# Side-chain replacements in a nanobody against a GIY-YIG nuclease family protein

This site on a GIY-YIG nuclease family protein mixes nonpolar side chains with charged groups and exposed backbone, spread over helices, strands and loops. A binder has to cover the nonpolar surface while supplying partners for any polar groups it takes away from water. The binder here is a 118-residue nanobody. All structures and effects on binding are computed, and none has been measured.

Target sequence: MTIAIGRWQFEGPYSHTSNLDNRSGVYAILDGRVDGMYWMIDIGESATVRARIENHDRANCWVRNQQGTLAVAVLYTPRFQQAGRRTIEQEIRSMYPLACGIR

Starting nanobody: QVQLVESGGGLVQAGGSLRLSCAASGSGVGSAVLGWYRQAPGKQRDFLAVIDYEGSTDYADSVKGRFTISRDNAKNTAYLQMNSLKVEDTAVYYCAAFGTRDEFKLYWGQGTQVTVSS

Predicted complex (target, then binder):
């Protein structure tokens, strides 16, 4: 299953972190709402996405801003280092009004 | 699995105080984000406060300055101190936990009634 975020096809959305591989990627935190749409809450990048999600310092912001069902989607980036992942993250941040991670 | 048990609700006069407790048990609860919400009859569930394992907090504007969330990590318990209560604070108060085990979802308690009389 995939979801389009910007010009990329992310894997997910997932409701369990066990669906994530612990690999290099860009991750999106989504909120599935009653209108049947996913709303973007946060975006980030990590060399180890699953570990990052499971121990994330912005989880308070995710909980505060959810209205429906939180989910995570991931774009794995096996050939990118941090700079390449951050470029993707920043492009997506410029396209969506995010409640979390702006600072 | 994960269980959340709220306590401390009741009837209180306007201007009064109550302290709610949420005892969390089950696998993964020790590092969970804990939060408080409320729902009045006929209204949507409202976010009130959240606290992570390290003690970082956030509050809804409507309760900031009146309500304080805290936690005791040794007991896996969150508290909501509610001061200067108003009639519009009357609701069922729910505890929530996020980040338990490998699940990317919130768990909810059954709620405790708080009734504020004028």
């Amino acid at each position: 299953m995939t979801i389009a975020i910007g010009r990329w096809q992310f894997e997910g959305p997932y409701s369990h972190t066990s669906n994530l591989d612990n690999r290099s990627g860009v991750y999106a935190i989504l909120d599935g709402r009653v209108d049947g749409m996913y709303w973007m809450i946060d975006i980030g990048e990590s060399a180890t996405v699953r570990a990052r999600i499971e121990n994330h310092d912005r989880a308070n912001c995710w909980v505060r801003n959810q209205q429906g069902t939180l989910a995570v989607a991931v774009l794995y980036t096996p050939r990118f280092q941090q700079a390449g992942r951050r470029t993707i993250e920043q492009e997506i941040r410029s396209m969506y009004p995010l409640a979390c991670g702006i600072r | 699995q994960v269980q959340l048990v709220e306590s401390g609700g009741g009837l209180v006069q306007a201007g009064g105080s109550l302290r709610l407790s949420c005892a969390a048990s089950g696998s993964g609860v020790g590092s969970a984000v804990l939060g408080w919400y409320r729902q009045a009859p006929g209204k949507q569930r409202d976010f009130l406060a959240v606290i992570d394992y390290e003690g970082s907090t956030d509050y809804a504007d409507s309760v900031k300055g009146r309500f304080t969330i805290s936690r005791d990590n040794a007991k896996n318990t969150a508290y909501l101190q509610m001061n200067s209560l108003k009639v519009e604070d009357t609701a069922v108060y729910y505890c929530a936990a996020f980040g338990t085990r490998d699940e990317f979802k919130l768990y909810w308690g059954q709620g405790t009634q708080v009734t504020v009389s004028s």

Numbering is sequential along each chain and follows no antibody scheme. Every replacement is in the nanobody, and each round is built on and compared with the running best.

In the starting model, the nanobody's framework and second binding loop (CDR2) lie against target Asn60, Val63 and Arg64. Its third loop (CDR3) forms hydrogen bonds along target Ser15 to Ser18 and sets Phe98 and Phe104 against largely nonpolar surface.

Round 1. Phe98 to Tyr and Glu103 to Ser, both in CDR3, give a far poorer predicted binder. Phe98 originally rests on target Ala59, Trp62, Val63 and Leu70, and Glu103 on target His16. The variant has no reliable pose, so its contacts are unknown. The added hydroxyl may be hard to accommodate on a nonpolar patch, but shortening residue 103 could also matter.

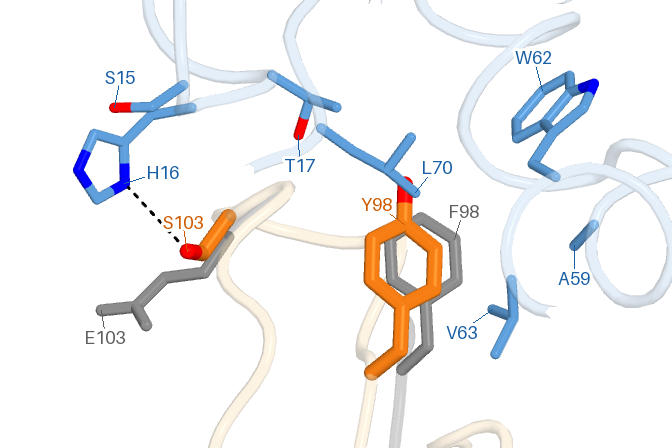
Phe98 to Tyr and Glu103 to Ser near target His16, Trp62, Val63 and Leu70, with old side chains gray, new ones orange and target residues blue. Throughout, dashed lines are the polar contacts of just the one model drawn; some don't hold up in repeat predictions, and the text doesn't count them.

Round 2. With Asp102 to Tyr and Glu103 to His, predicted affinity decreases. Asp102 hydrogen-bonds to target Thr17 and Ser18, whereas Tyr102 has only a backbone bond to target His16. His103 still lies against that histidine. The nanobody's Thr100 and Arg101 gain bonds to target Glu54 and Asn55, which suggests that the bulky ring shifts the loop into a less favorable arrangement.

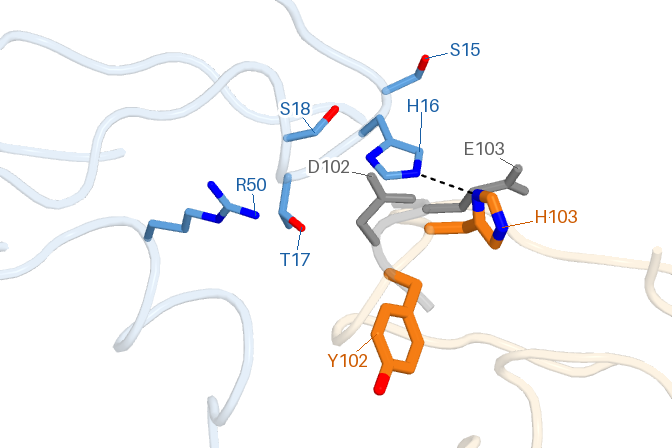
Asp102 to Tyr and Glu103 to His beside target Ser15 to Ser18 and Arg50.

Round 3. The pairing of Phe98 to Met with Glu103 to Gln scores far below the running best. Met98 keeps only target Val63 from the patch that the ring covers. Gln103 stays on target His16, and Arg101 adds a backbone bond to target Thr17. Methionine's flexibility or the lost charge at 103 may be costly, but the contacts do not clearly explain so large a drop.

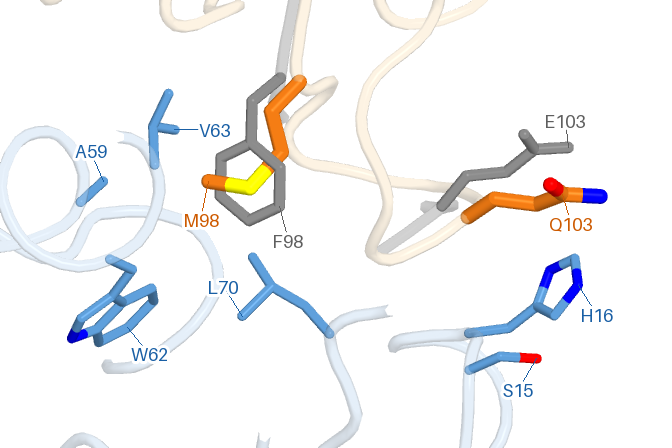
Phe98 to Met and Glu103 to Gln with target His16, Ala59, Trp62, Val63 and Leu70.

Round 4. Combining Phe98 to Val with Asp102 to Thr is predicted to be very harmful. No dependable pose emerges. Valine may be too short to reach the patch around target Val63, while threonine removes the carboxylate beside target Ser18. Both also branch next to the backbone, which could restrict the loop's shape.

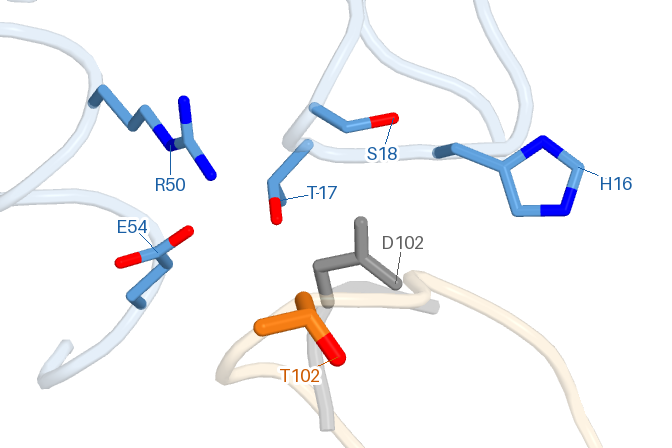
Asp102 to Thr near target Thr17, Ser18, Arg50 and Glu54.

Round 5. Phe98 to Leu with Lys105 to Arg yields a better predicted binder and becomes the running best. Leu98 touches only target Val63, and neither side chain at 105 makes a lasting target contact. Elsewhere, Val33 in CDR1 reaches target Asn60, and Thr100 bonds to target Thr17 and the Glu54 backbone, while Phe104 stops packing against target Ser15. Leucine may let the loop settle differently. Size alone is no explanation, since Met98 makes the same contact in a much poorer variant, and Arg105 may share the credit.

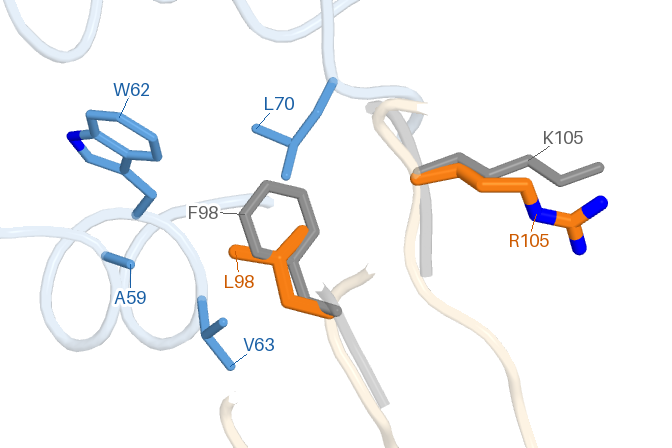
Phe98 to Leu and Lys105 to Arg, shown with target Ala59, Trp62, Val63 and Leu70.

Round 6. Ser56 to Asp in CDR2, together with Thr100 to Val, ranks lower. Residue 56 keeps its backbone bond to target Asn60. Valine matches threonine's shape and still rests on target Glu54, but has no hydroxyl to bond to that residue's backbone. Asp102 also trades its bonds to target Thr17 for one to His16, and Phe104 leaves target Ile53, so the hydroxyl may help position the whole loop.

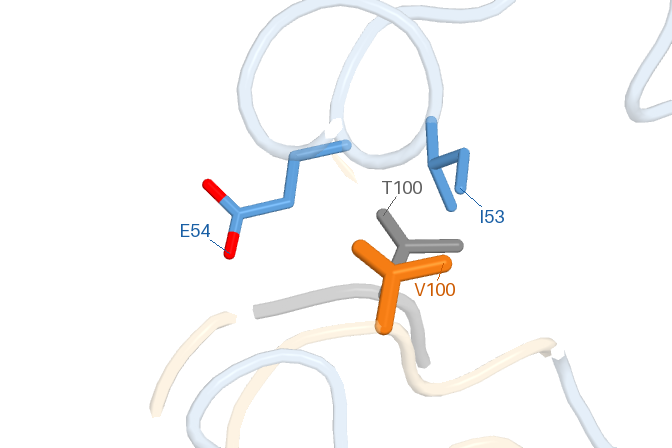
Thr100 to Val beside target Ile53 and Glu54.

Round 7. Predicted affinity decreases with Thr100 to Leu and Leu106 to Ile. Leu100 lies against target Glu54 and Ala59 but loses threonine's bonds to target Thr17 and Glu54. Ile106 keeps target Gln66 and exchanges Val63 for Leu70, which Leu98 now also touches. The extra nonpolar contact apparently does not repay the lost hydrogen bonds.

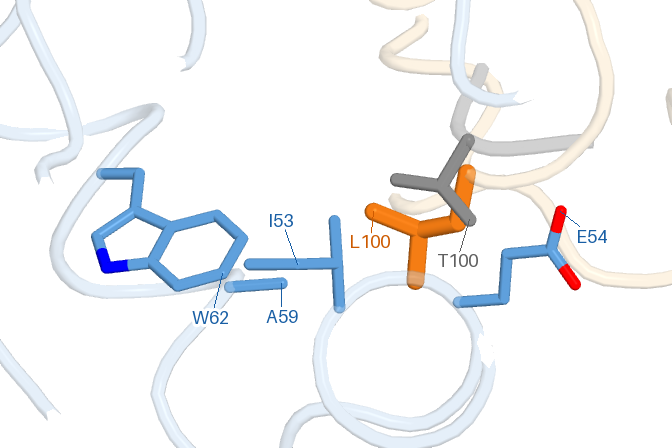
Thr100 to Leu among target Ile53, Glu54, Ala59 and Trp62.

Round 8. A variant carrying Phe104 to Glu and Leu106 to Trp scores far below the running best. Phe104 normally sits among target Ile29, Ile53, Trp62, Leu70 and Ala71, and Leu106 against target Val63 and Gln66. The variant cannot be placed with confidence. Burying a carboxylate in that hydrophobic pocket would be expensive, and tryptophan may crowd the neighboring surface.

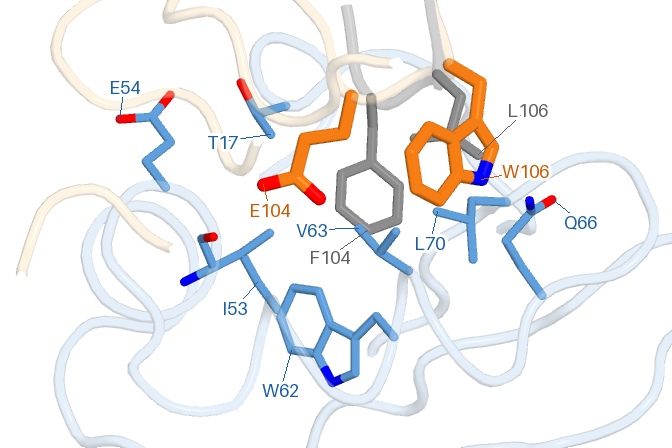
Phe104 to Glu and Leu106 to Trp, overlaid on the earlier design's pose, with target Ile53, Trp62, Val63, Gln66 and Leu70.

Round 9. Asp102 to Thr plus Phe104 to Tyr is predicted to be strongly harmful. Again the pose is uncertain. Tyrosine retains the ring but brings a hydroxyl to a pocket whose side chains offer few polar partners. Thr102 also appears in the poorly ranked round 4 variant, so the loss cannot be assigned to tyrosine alone.

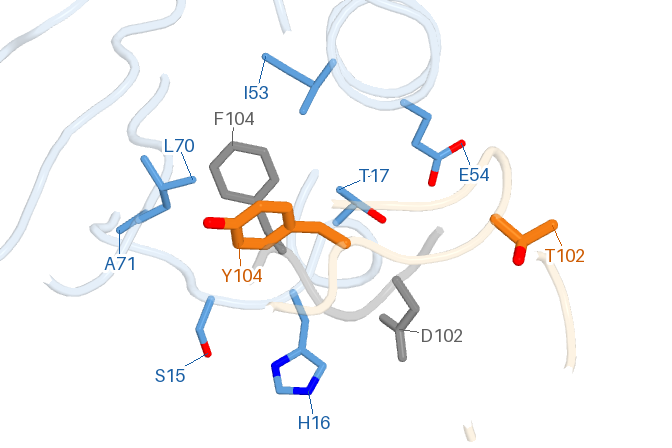
Phe104 to Tyr and Asp102 to Thr, overlaid on the earlier design's pose, near target Ser15 to Thr17, Ile53, Leu70 and Ala71.

Round 10. Phe104 to Tyr, this time with Leu106 to Gly, ranks far lower. The model settles on no clear binding mode. A second large loss with Tyr104 strengthens the inference that the pocket disfavors a hydroxyl, although glycine also removes the side chain covering target Val63 and Gln66 and may loosen the loop.

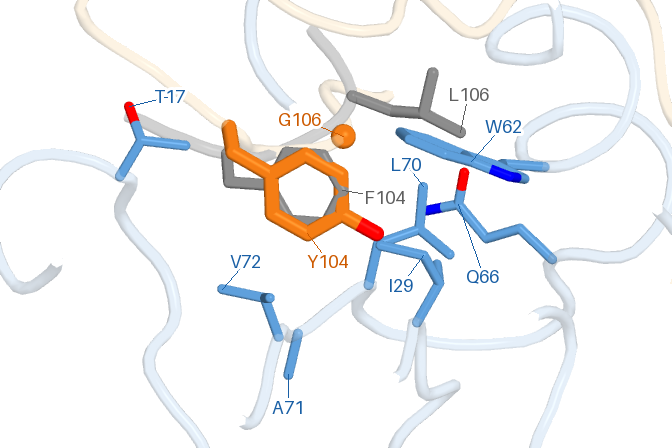
Phe104 to Tyr and Leu106 to Gly with target Ile29, Trp62, Gln66 and Leu70 to Val72.

Round 11. Leu98 to Phe and Asp102 to Asn make a poorer predicted binder. The restored ring touches target Leu70 as well as Val63, while Leu106 loses Val63. Asn102 preserves the backbone bonds to target Thr17 but gives up the bond to Ser18 and the contact with His16. Arg101 gains a salt bridge to target Glu54 and a bond to Asn55, without rescuing the design. Because asparagine is close to aspartate in shape, the charge may matter, though the reversal at 98 could equally be responsible.

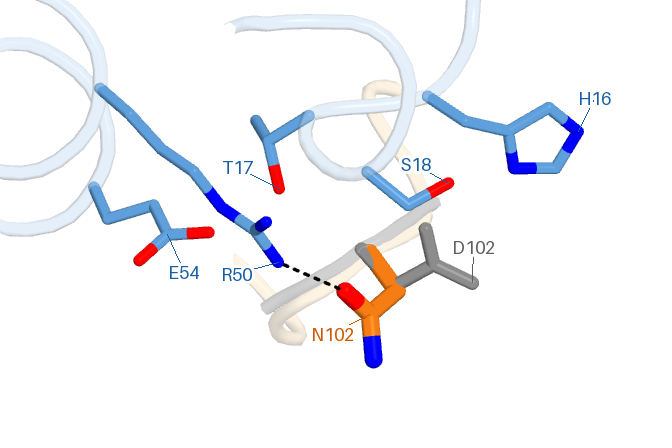
Asp102 to Asn beside target His16, Thr17, Ser18, Arg50 and Glu54.

Round 12. Introducing Thr100 to Ser and Asp102 to Gly is predicted to be harmful. Ser100 holds no persistent target contact despite its hydroxyl, suggesting that threonine's methyl group helps orient it. Gly102 retains only backbone pairing with target Thr17. Arg101 comes to rest on target Glu54, and Phe104 gains target Ser15 but loses Ala71, consistent with a less firmly held loop.

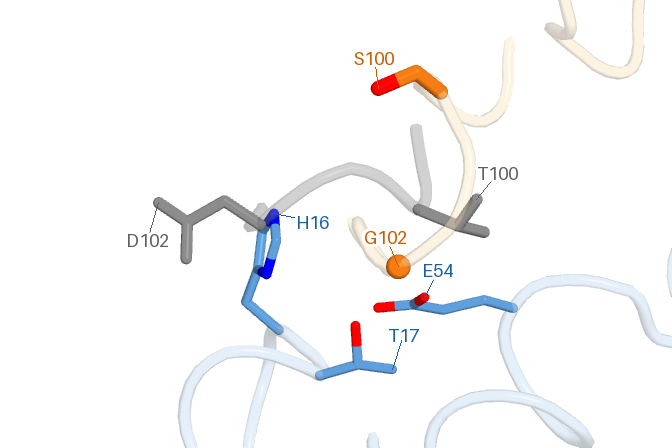
Asp102 to Gly and Thr100 to Ser with target His16, Thr17 and Glu54, the old binder overlaid on the new pose.

Round 13. Tyr59 to Leu in CDR2, paired with Asp102 to Ala, scores below the running best. Leu59 keeps the bond to target Arg64, which uses the nanobody's backbone. Ala102 only grazes target His16 and Thr17 and has none of aspartate's hydrogen bonds, although Phe104 gains contact with Thr17. The visible loss is at 102, making it the likelier cause.

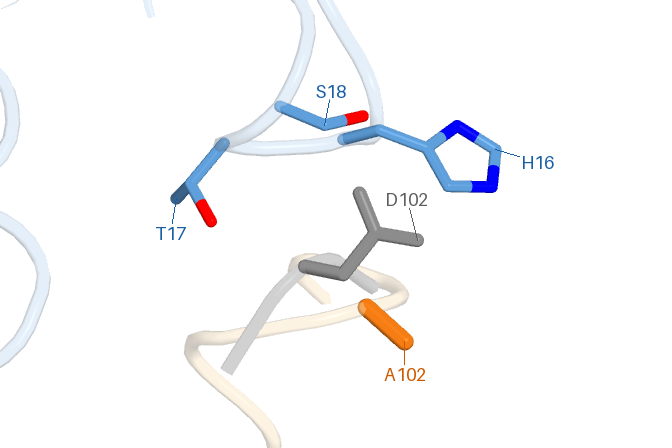
Asp102 to Ala next to target His16, Thr17 and Ser18.

Round 14. With Thr100 to Asn and Leu106 to Tyr, predicted affinity decreases sharply. No trustworthy pose is available to show why. Asparagine may not reproduce threonine's short hydrogen bond reach toward the target Glu54 backbone, and tyrosine may be too bulky for leucine's place beside target Val63 and Gln66.

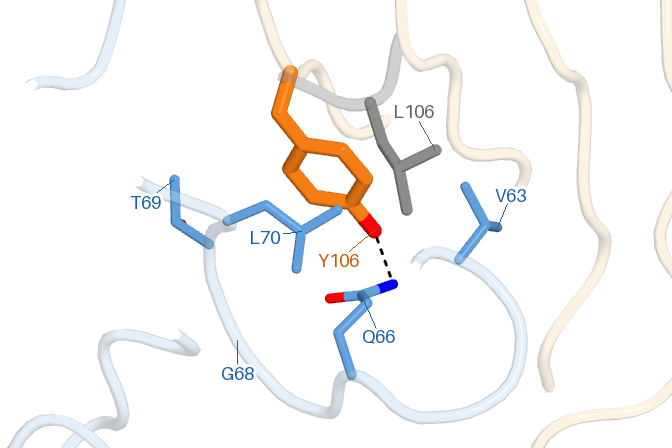
Leu106 to Tyr near target Val63, Gln66 and Gly68 to Leu70.

Round 15. Two CDR2 replacements, Ile51 to Pro and Tyr59 to Ile, rank far lower. In the running best, Ile51 merely brushes target Asn60, and the Tyr59 backbone bonds to target Arg64. The variant's placement is unresolved. Proline removes a backbone NH and could distort the strand that presents the neighboring Val50 and Asp52 to the target.

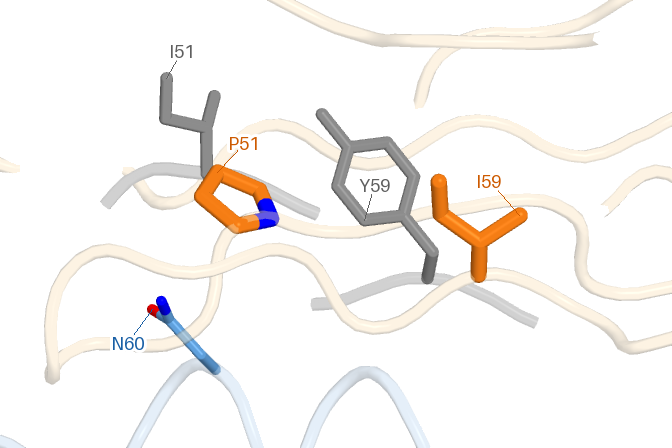
Ile51 to Pro and Tyr59 to Ile, shown with target Asn60.

Round 16. Val33 to Pro in CDR1 and Gly55 to Leu in CDR2 are together predicted to be helpful, and both are carried forward. Val33 touches target Ala59, Asn60 and Val63, whereas Pro33 keeps only Ala59. Residue 55 has no stable target contact before or after. Leu98 gains target Ala59, and Asp52 loses its backbone bond to target Asn60. These contacts do not explain the improvement, which may come from stiffer loops.

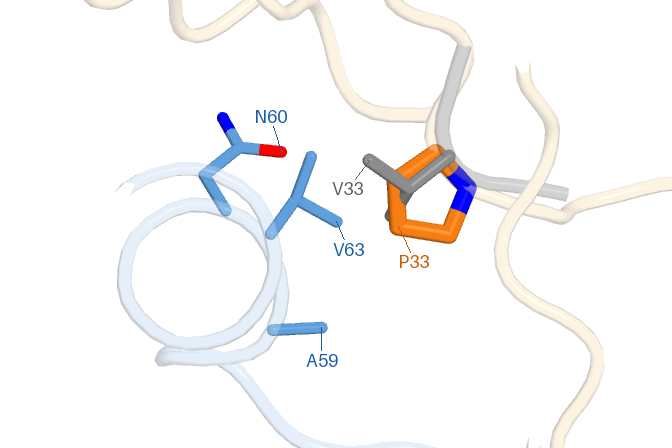
Val33 to Pro facing target Ala59, Asn60 and Val63.

Round 17. Predicted affinity increases with Gly30 to Ser in CDR1 and Gly99 to Ile in CDR3, and the variant becomes the running best. Neither position contacts the target steadily, before or after. Asp102, however, gains a salt bridge to target Arg50 and now bonds to target Ser18 through its backbone instead of its side chain. Leu98 loses target Ala59, and Leu106 loses target Val63. Replacing flexible glycines may favor this arrangement, but the two effects cannot be separated.

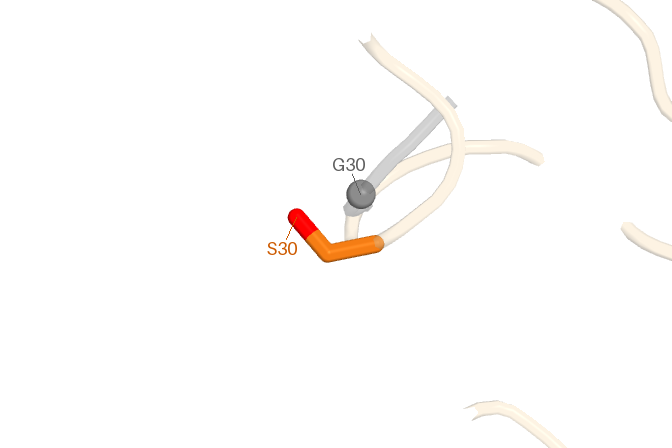
Gly30 to Ser, with no target residue close enough to be drawn.

The round 17 design is the best overall and a far better predicted binder than the start, with a confidently modelled interface. It carries Ser30, Pro33, Leu55, Leu98, Ile99 and Arg105.

Final nanobody: QVQLVESGGGLVQAGGSLRLSCAASGSGVSSAPLGWYRQAPGKQRDFLAVIDYELSTDYADSVKGRFTISRDNAKNTAYLQMNSLKVEDTAVYYCAALITRDEFRLYWGQGTQVTVSS

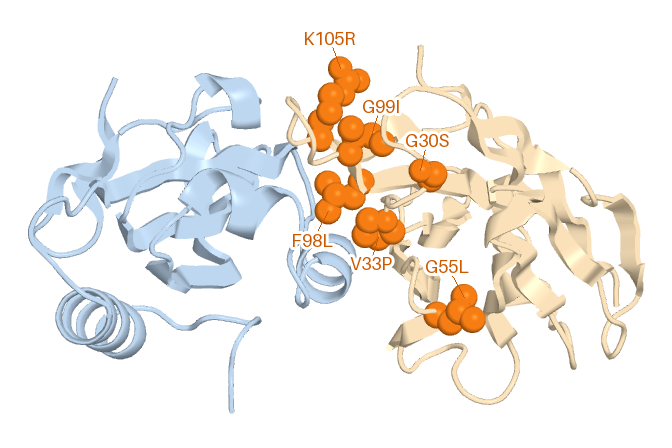
The final complex, with the target pale blue, the nanobody pale orange and side chains that differ from the start as orange spheres.

The predictions favor a CDR3 that combines a nonpolar anchor with short polar side chains. The nanobody's Phe104 fills the pocket lined by target Ile29, Ile53, Trp62 and Leu70 to Val72. Asp102 pairs with target Thr17 and Ser18 and meets Arg50, despite lying near the like charge of Glu54. Thr100 bonds to target Thr17 and the Glu54 backbone, and Glu103 rests on target His16. Leucine suits both position 98, on target Val63, and position 106, on target Gln66.

Outside CDR3, Pro33 touches target Ala59, and Tyr37 bonds to target Val63 and Gln66. Val50, Asp52 and Ser56 engage target Asn60, while Phe47, Asp58 and Tyr59 hold target Arg64, with Asp58 providing a salt bridge. Most of these positions are never varied, so their best side chains remain open.

The predictions argue against polar or charged groups at 104, large rings or glycine at 106, proline at 51, and replacing Thr100 or Asp102. They favor keeping those anchors and varying nearby loop residues, including glycines that make no steady target contact. Because replacements always come in pairs, each single-position preference remains an inference.